Target sequence: MMAKMPIPTDITLHQKSRQLSLSYDAQHFHLSAEYLRVHSPSAEVQGHGPGQDVLQTNKESVAILKIEPVGHYAIKIYFDDGHDSGLFTWDYLYELATQYEHKWQTYLQRLQQAGFQRSTV

Starting binder sequence: SMEEIKKLIEEGEKGEAFYEMMNLVNGDNSKKTIPLLKMVLKRFGNPEDEDDKEVVKFFRGKLKALQ

Here is the predicted structure of the unmutated complex.
Amino acid sequence: MMAKMPIPTDITLHQKSRQLSLSYDAQHFHLSAEYLRVHSPSAEVQGHGPGQDVLQTNKESVAILKIEPVGHYAIKIYFDDGHDSGLFTWDYLYELATQYEHKWQTYLQRLQQAGFQRSTV
Amino acid sequence: SMEEIKKLIEEGEKGEAFYEMMNLVNGDNSKKTIPLLKMVLKRFGNPEDEDDKEVVKFFRGKLKALQ
């Protein structure tokens, strides 16, 4: 009765451009390491209170060291800032991919409203 | 849903319960999830499979942060 998990047909890590590319048949998405890092589903990012996530700052130059499958559920992403506590389910990856522009603009707006400026790296 | 996850745990459907619980806490990291996190860990918290151990570690981290 479980809905089919939206598993990518291809996952490619582009270390020079710091991007993870996800393909779902003919659909192709390119997610920056920064985007994945600041939307990590870990407790560090999602916070300690009711429904509040913690705004992640200063992640402009974060890269992905490696990714590992976790059973049939998810991938674990190892970031070069030492963060490796998020398990990205296939459904969550698809959500991140298909909502990239909206979620990215929302994050940039949160940074601006909090008085943070992103560095150009 | 939380009720669907509770039924999966009660029925002993570990894989489905783990996956749905991960999706829930990926989207809604509120204290409302604490009872379900405790239920899934009580029933499935000592798995033999190494990948399932990673999922349990993830749930324990979430539970600790919320408490």
């Amino acid at each position: 009765m479980m809905a089919k998990m939206p598993i990518p047909t291809d996952i490619t890590l582009h270390q020079k451009s710091r991007q993870l590319s996800l393909s779902y048949d003919a659909q192709h998405f390119h997610l920056s390491a920064e985007y994945l890092r600041v939307h990590s589903p870990s407790a560090e990012v999602q916070g300690h209170g009711p429904g509040q996530d913690v705004l992640q700052t200063n992640k402009e130059s974060v890269a992905i060291l490696k990714i590992e499958p976790v059973g049939h559920y998810a991938i674990k992403i190892y970031f070069d800032d030492g963060h490796d506590s998020g398990l990205f389910t296939w459904d969550y990856l698809y959500e991140l991919a298909t909502q990239y522009e909206h979620k990215w603009q929302t994050y940039l707006q949160r940074l601006q409203q909090a008085g943070f400026q992103r560095s150009t790296v | 849903s939380m009720e669907e996850i509770k039924k999966l745990i009660e029925e002993g459907e570990k894989g489905e319960a783990f996956y749905e619980m991960m999706n829930l806490v990926n989207g809604d990291n509120s204290k409302k999830t604490i009872p379900l996190l405790k239920m899934v860990l009580k029933r499935f918290g000592n798995p033999e499979d190494e990948d399932d151990k990673e999922v349990v570690k993830f749930f324990r981290g979430k539970l600790k942060a919320l408490q």

The target is a bacterial gamma-butyrobetaine hydroxylase-like N-terminal domain-containing protein, and the binder is a 67-residue minibinder. Binder helices 2 and 4 face a site that includes the target's Pro41 to Pro50 stretch, strand residues Val70, Tyr73 and Lys76, and a loop running through Thr89 into a helix bearing Asp91. All structures and binding outcomes here are computed, not measured. Each mutant is made from and compared with the reference, the best design so far.

## Mutant 1

Q: Binder Lys31, in helix 3, only grazes target His48 and Pro50. What does K31S do?

A: Predicted binding is stronger, and the mutant becomes the reference. Ser31 makes no lasting contact with the target, so the contacts do not explain the gain.

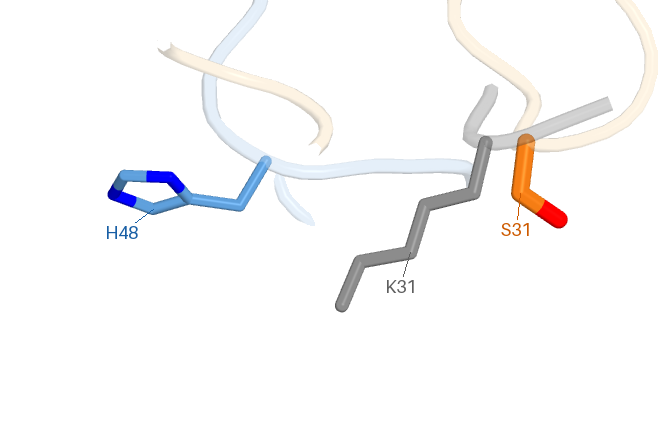
K31S near target His48, with the old side chain in gray, the new one in orange and the target in blue. In every panel, a dashed line is a polar contact in that particular model; the description keeps to bonds found in a majority of the models.

## Mutant 2

Q: Binder Phe18, in helix 2, rests against target Tyr73. How does F18M fare?

A: It is strongly disfavored by the calculation and is dropped. Met18 only brushes Tyr73, and binder Glu16 loses target Met2. In this setting, a flexible chain probably covers the tyrosine less well than a flat ring.

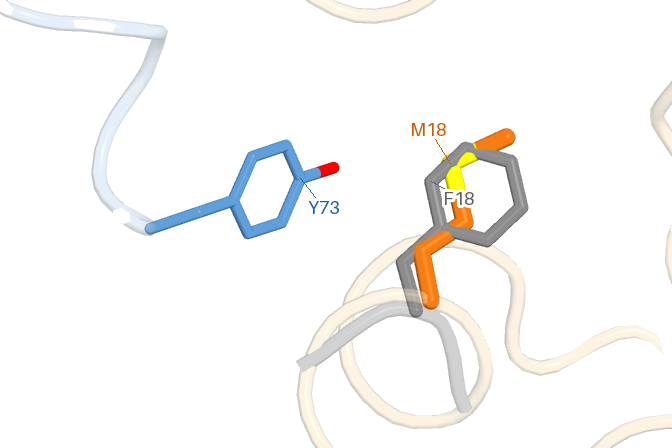
F18M beside target Tyr73.

## Mutant 3

Q: Binder loop residue Pro47 has no stable target contact. In helix 4, Gly61 grazes target Ala43, and the Ala65 backbone hydrogen-bonds to target His48. What follows from P47E, G61K and A65K?

A: Predicted binding is far weaker, so the reference stands. Glu47 stays unengaged, Lys61 skims target Ala43 and Ser85, and Lys65 lies against target Ala43 and His48 without the hydrogen bond. Binder Asn26 and Asn29 lose contacts with target Gln46. This polar patch may be disturbed, but no single swap can be blamed.

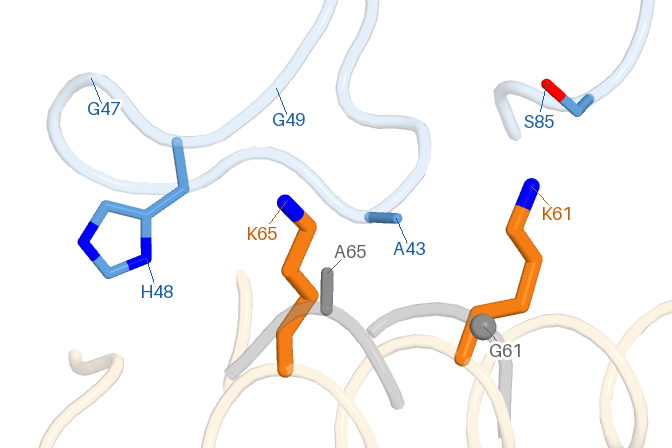
A65K and G61K with target Ala43, His48 and Ser85.

## Mutant 4

Q: What if F18D replaces the binder ring that leans on target Tyr73 with a carboxylate?

A: The swap is predicted to diminish binding sharply and is not kept. The binder cannot be placed with confidence, so its new contacts are unknown. A short, charged side chain is probably a poor partner for the tyrosine ring.

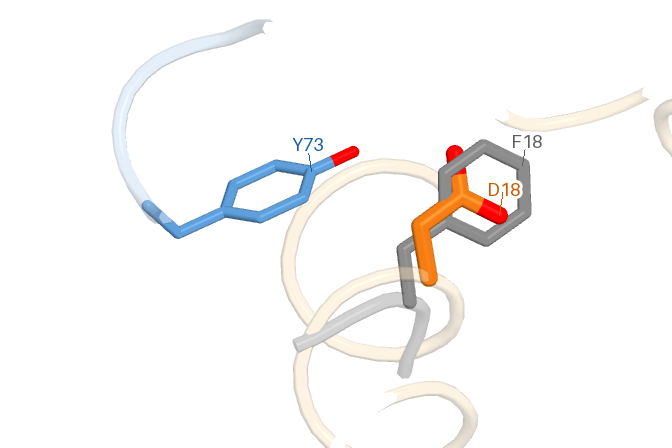
F18D with target Tyr73.

## Mutant 5

Q: Binder Glu54, in helix 4, forms a salt bridge with target Lys76. What happens with E54R?

A: Predicted binding is much weaker, and Glu54 stays. Arg54 pairs with target Glu68 instead and touches target Val70. The new bridge apparently cannot replace the old one, perhaps because it brings positive charge near Lys76.

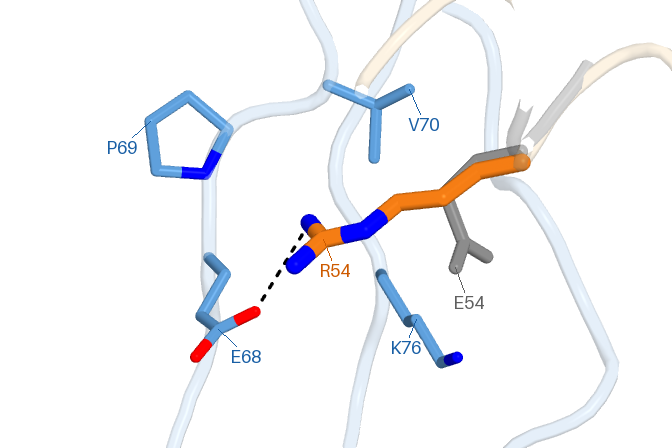
E54R among target Glu68, Val70 and Lys76.

## Mutant 6

Q: Binder Met22, in helix 2, contacts target Tyr73 and Thr89. In helix 4, Asp52 hydrogen-bonds to that tyrosine, and Phe58 covers target Pro41 and Leu87. How do M22F, D52G and F58N fare together?

A: The calculation strongly disfavors them, and none is kept. No reliable complex emerges. Crowding at position 22, a helix loosened by glycine or the missing ring at position 58 could each contribute.

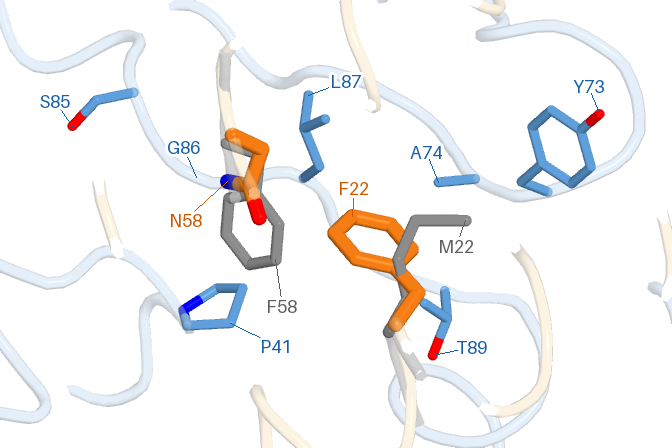
M22F and F58N with target Pro41, Tyr73, Leu87 and Thr89.

## Mutant 7

Q: Binder Tyr19, in helix 2, nestles among target Met5, Tyr73, Thr89 and Asp91, hydrogen-bonding to the side chain and backbone of Asp91. What does Y19N do?

A: It is predicted to diminish binding greatly, so Tyr19 remains. Asn19 merely grazes Tyr73, and is probably too short to fill the space or reach Asp91.

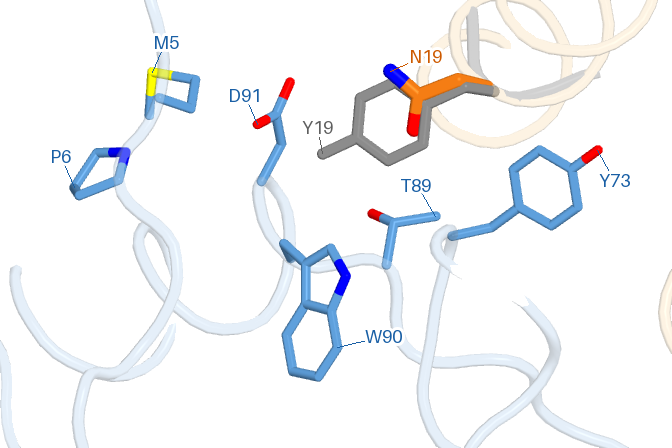
Y19N with target Met5, Tyr73, Thr89 and Asp91.

## Mutant 8

Q: Binder Phe18 touches target Tyr73, while binder Gly27 in helix 2 and Phe59 in helix 4 have no lasting target contacts. What comes of F18M, G27F and F59L?

A: The set is predicted to boost binding, and all three swaps join the reference. Phe27 lies across target Asp91, Tyr92 and Glu95, Met18 sits against Tyr73, and Leu59 stays off the target. Binder Asn26 gains hydrogen bonds to the backbone of target Leu87 and Thr89. The new ring plausibly helps by covering more surface, though its effect is not isolated. F18M alone is disfavored, so context appears to matter.

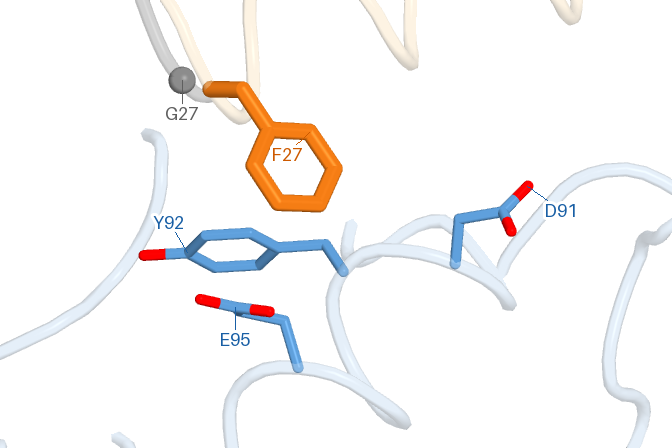
G27F beside target Asp91, Tyr92 and Glu95.

## Mutant 9

Q: Binder Tyr19 now contacts target Met2, Tyr73 and Thr89 and still hydrogen-bonds to target Asp91. What is the effect of Y19E?

A: Predicted binding is weaker, and the swap is discarded. Glu19 keeps only the contact with Tyr73, which binder Met18 loses. Glutamate normally cannot donate a side-chain hydrogen bond, and Asp91 may repel it.

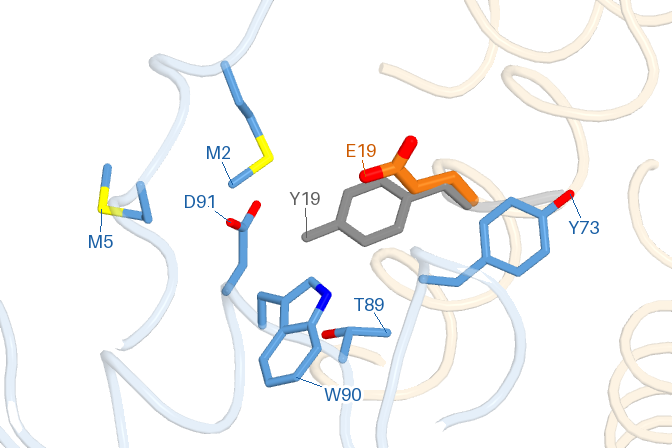
Y19E with target Met2, Tyr73, Thr89 and Asp91.

## Mutant 10

Q: Binder Met22 leans on target Tyr73. How does M22L compare?

A: It is favored by the calculation and enters the reference. Leu22 settles against target Leu87 and Thr89 instead. Binder Asn26, Phe58 and Lys62 gain contacts with target Thr89, Ser85 and Ser42, respectively, although binder Asn23 loses its hydrogen bond to target Asp91. Branched leucine may seat the helix more snugly against the target loop.

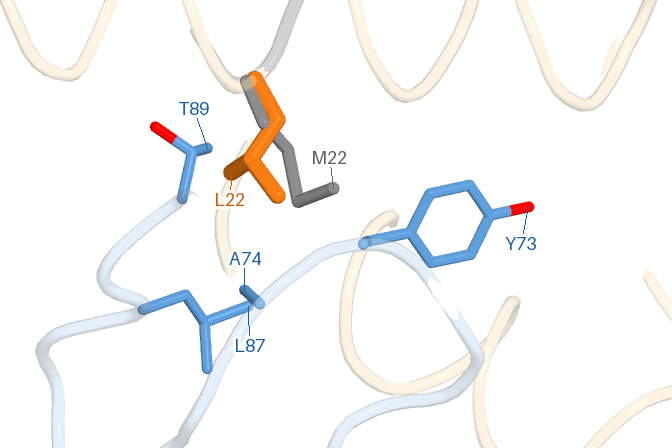
M22L among target Tyr73, Leu87 and Thr89.

## Mutant 11

Q: Binder Phe27 covers target Asp91, Tyr92 and Glu95. Binder loop residue Asn29 hydrogen-bonds to the target backbone at Gln46 and Gly49, as helix 4's Asp51 does at Gly71. What do F27R, N29G and D51A do?

A: They are predicted to diminish binding and are left behind. Arg27 forms a salt bridge with Glu95 but leaves Tyr92, Gly29 bonds to Gly49 through its backbone, and Ala51 touches only target Val70. Lost packing and hydrogen bonds may outweigh the new charge pair, though each swap's share is unknown.

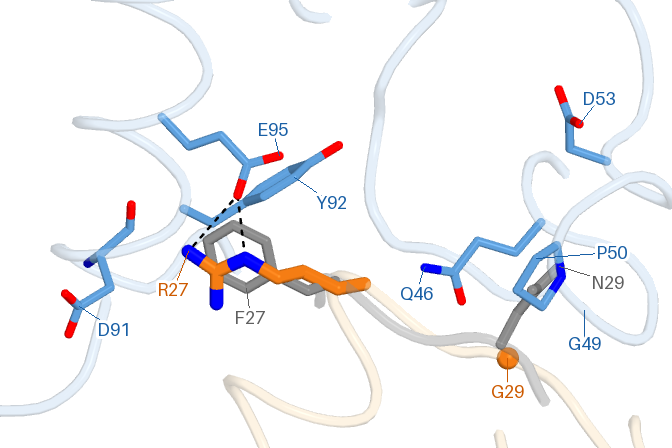
N29G and F27R with target Gln46, Gly49, Tyr92 and Glu95.

## Mutant 12

Q: Binder Met18 meets target Tyr73, binder loop residue Ser30 meets target Pro50, and binder Phe58 spans target Pro41, Ser42 and Ser85 to Leu87. What about M18H, S30W and F58I?

A: Predicted binding is far weaker, and the reference is unchanged. The binder's placement is too uncertain to read contacts from. Mutant 6 also removes Phe58, which suggests that the ring matters, but neither tests it alone.

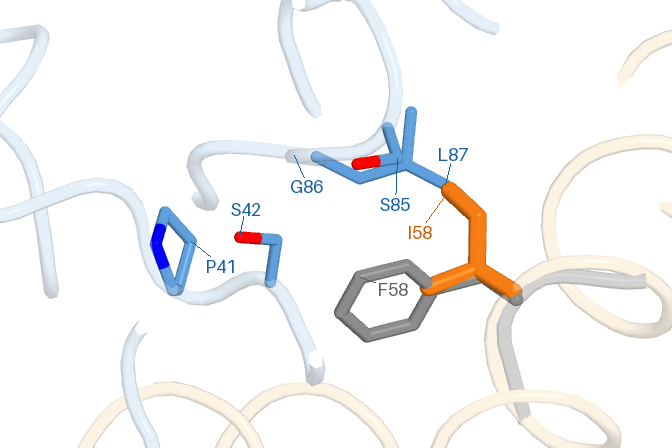
F58I, overlaid on the reference's pose, with target Pro41, Ser42, Ser85, Gly86 and Leu87.

## Mutant 13

Q: Binder Asp51 touches target Val70 and Gly71 and hydrogen-bonds to the Gly71 backbone. What does D51S change?

A: Predicted binding is about the same, and the reference keeps Asp51. Ser51 preserves the Val70 contact and the hydrogen bond, suggesting that a small polar group suffices without the charge.

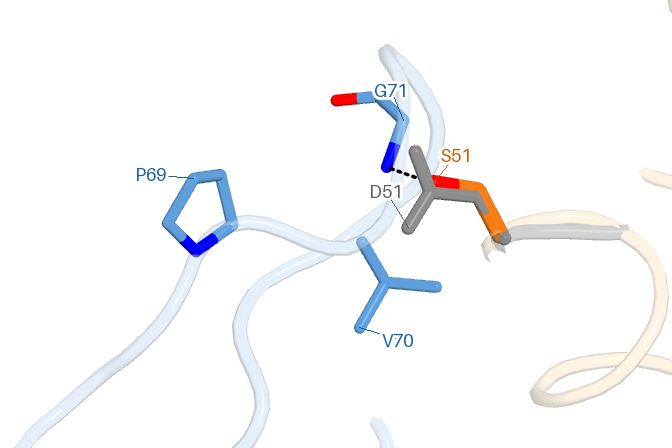
D51S beside target Pro69, Val70 and Gly71.

## Mutant 14

Q: Binder Val55, in helix 4, sits against target Tyr73. How does V55E fare?

A: It is heavily disfavored by the calculation, so Val55 stays. Glu55 contacts target Gly71, His72 and Tyr73 and hydrogen-bonds to the His72 backbone, but the binder shifts, and its Met18 and Tyr19 lose contacts. Accommodating a longer, charged side chain probably displaces helix 2.

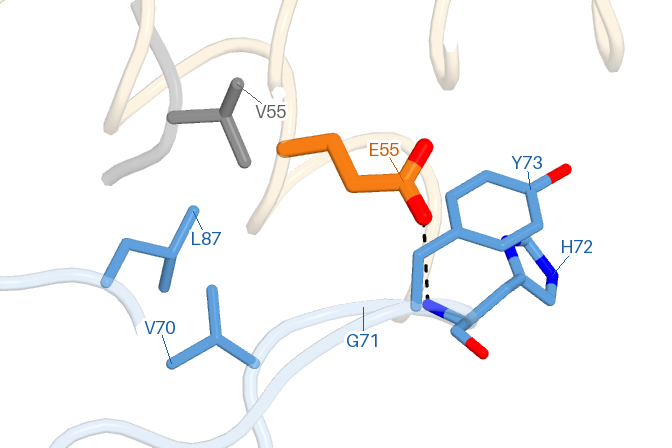
V55E with target Gly71, His72 and Tyr73.

## Mutant 15

Q: Binder Asn26, in helix 2, hydrogen-bonds to the backbone of target Leu87 and Thr89. Binder Phe27 covers target Asp91, Tyr92 and Glu95, and binder Ala65 bonds through its backbone to target His48. What results from N26R, F27R and A65K?

A: Predicted binding is much weaker, and all three are dropped. Both arginines form salt bridges with Asp91 and Glu95, and Lys65 keeps the His48 bond. However, the bonds to Leu87 and Thr89 vanish, and binder Tyr19 loses a hydrogen bond to Asp91. Charge pairing seems a poor substitute for close fit here, though the swaps cannot be separated.

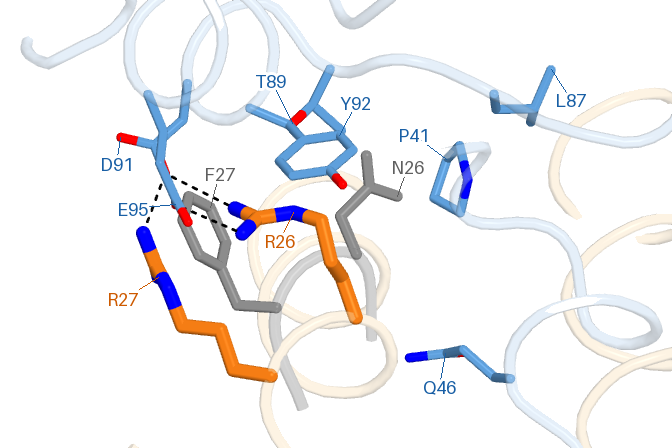
N26R and F27R with target Leu87, Thr89, Asp91 and Glu95.

## Mutant 16

Q: Binder Asn23, in helix 2, hydrogen-bonds to target Thr89. In helix 4, Glu54 pairs with target Lys76, and Lys62 bonds to target Gln46 and the Pro41 backbone. What do N23H, E54L and K62Q do?

A: They are predicted to diminish binding severely and are not adopted. His23 bonds to target Asp91 instead, Leu54 touches target Val70, and Gln62 bonds to target Gln46 and the Ala43 backbone. Losing the Lys76 bridge, as in mutant 5, is one plausible cause among several.

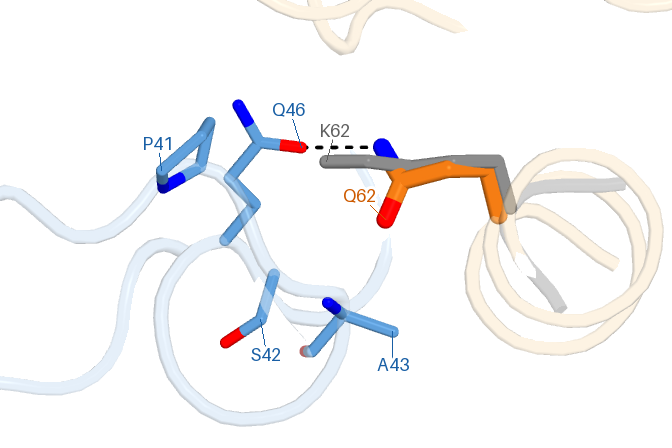
K62Q with target Pro41, Ser42, Ala43 and Gln46.

## Mutant 17

Q: Binder Met18 rests on target Tyr73. What happens with M18Q?

A: The calculation strongly disfavors it, and Met18 remains. Gln18 hardly reaches Tyr73, and binder Tyr19 loses its bond to the target's Asp91 backbone. Glutamine is close to methionine in size, so its polarity is the likely problem.

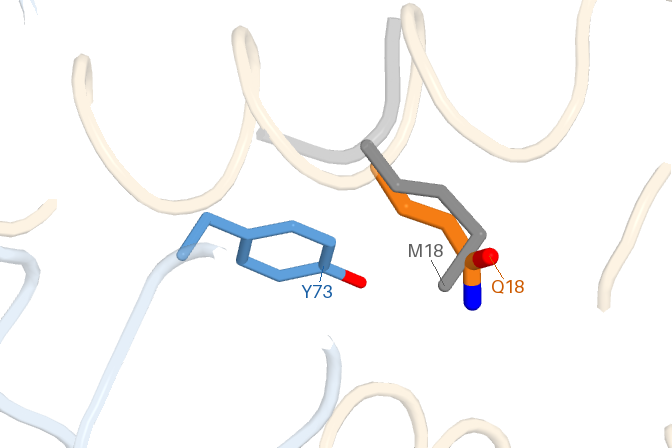
M18Q beside target Tyr73.

## The final design

The best design overall is mutant 10, which carries K31S, F18M, G27F, F59L and M22L. Its predicted binding is far stronger than that of the starting binder, and its interface is modelled with confidence.

Final sequence: SMEEIKKLIEEGEKGEAMYEMLNLVNFDNSSKTIPLLKMVLKRFGNPEDEDDKEVVKFLRGKLKALQ

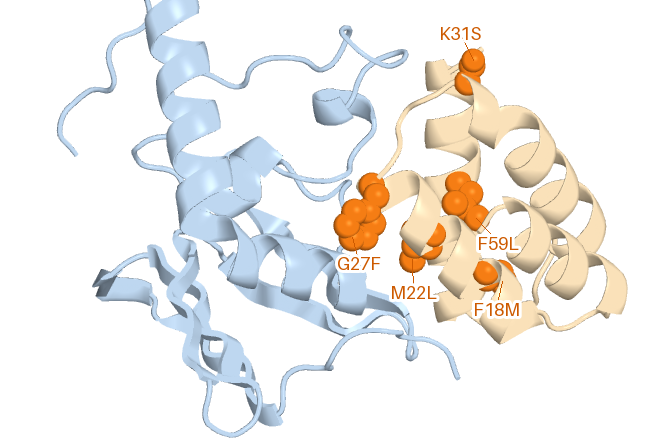
The whole final complex, with the target pale blue, the binder pale orange and the side chains that differ from the start as orange spheres.

## What the target wants

The predictions favor nonpolar side chains at binder positions 18 and 55, against target Tyr73, with methionine at 18 favored only alongside other swaps. On binder helix 2, they favor a tyrosine at 19 that reaches target Asp91, and a leucine at 22 against target Leu87 and Thr89. On helix 4, they favor a glutamate at 54 facing target Lys76.

Combined swaps give less direct support for aromatic rings at binder positions 27 and 58, and for hydrogen-bonding side chains at 23, 26, 29 and 62. Serine is preferred to lysine at binder position 31, while position 51 accepts aspartate or serine.

The calculations argue against polar replacements at binder position 18, an acid at 55, shorter side chains at 19 and charge reversal at 54. They also caution against adding salt bridges at the expense of existing packing and hydrogen bonds to the target backbone.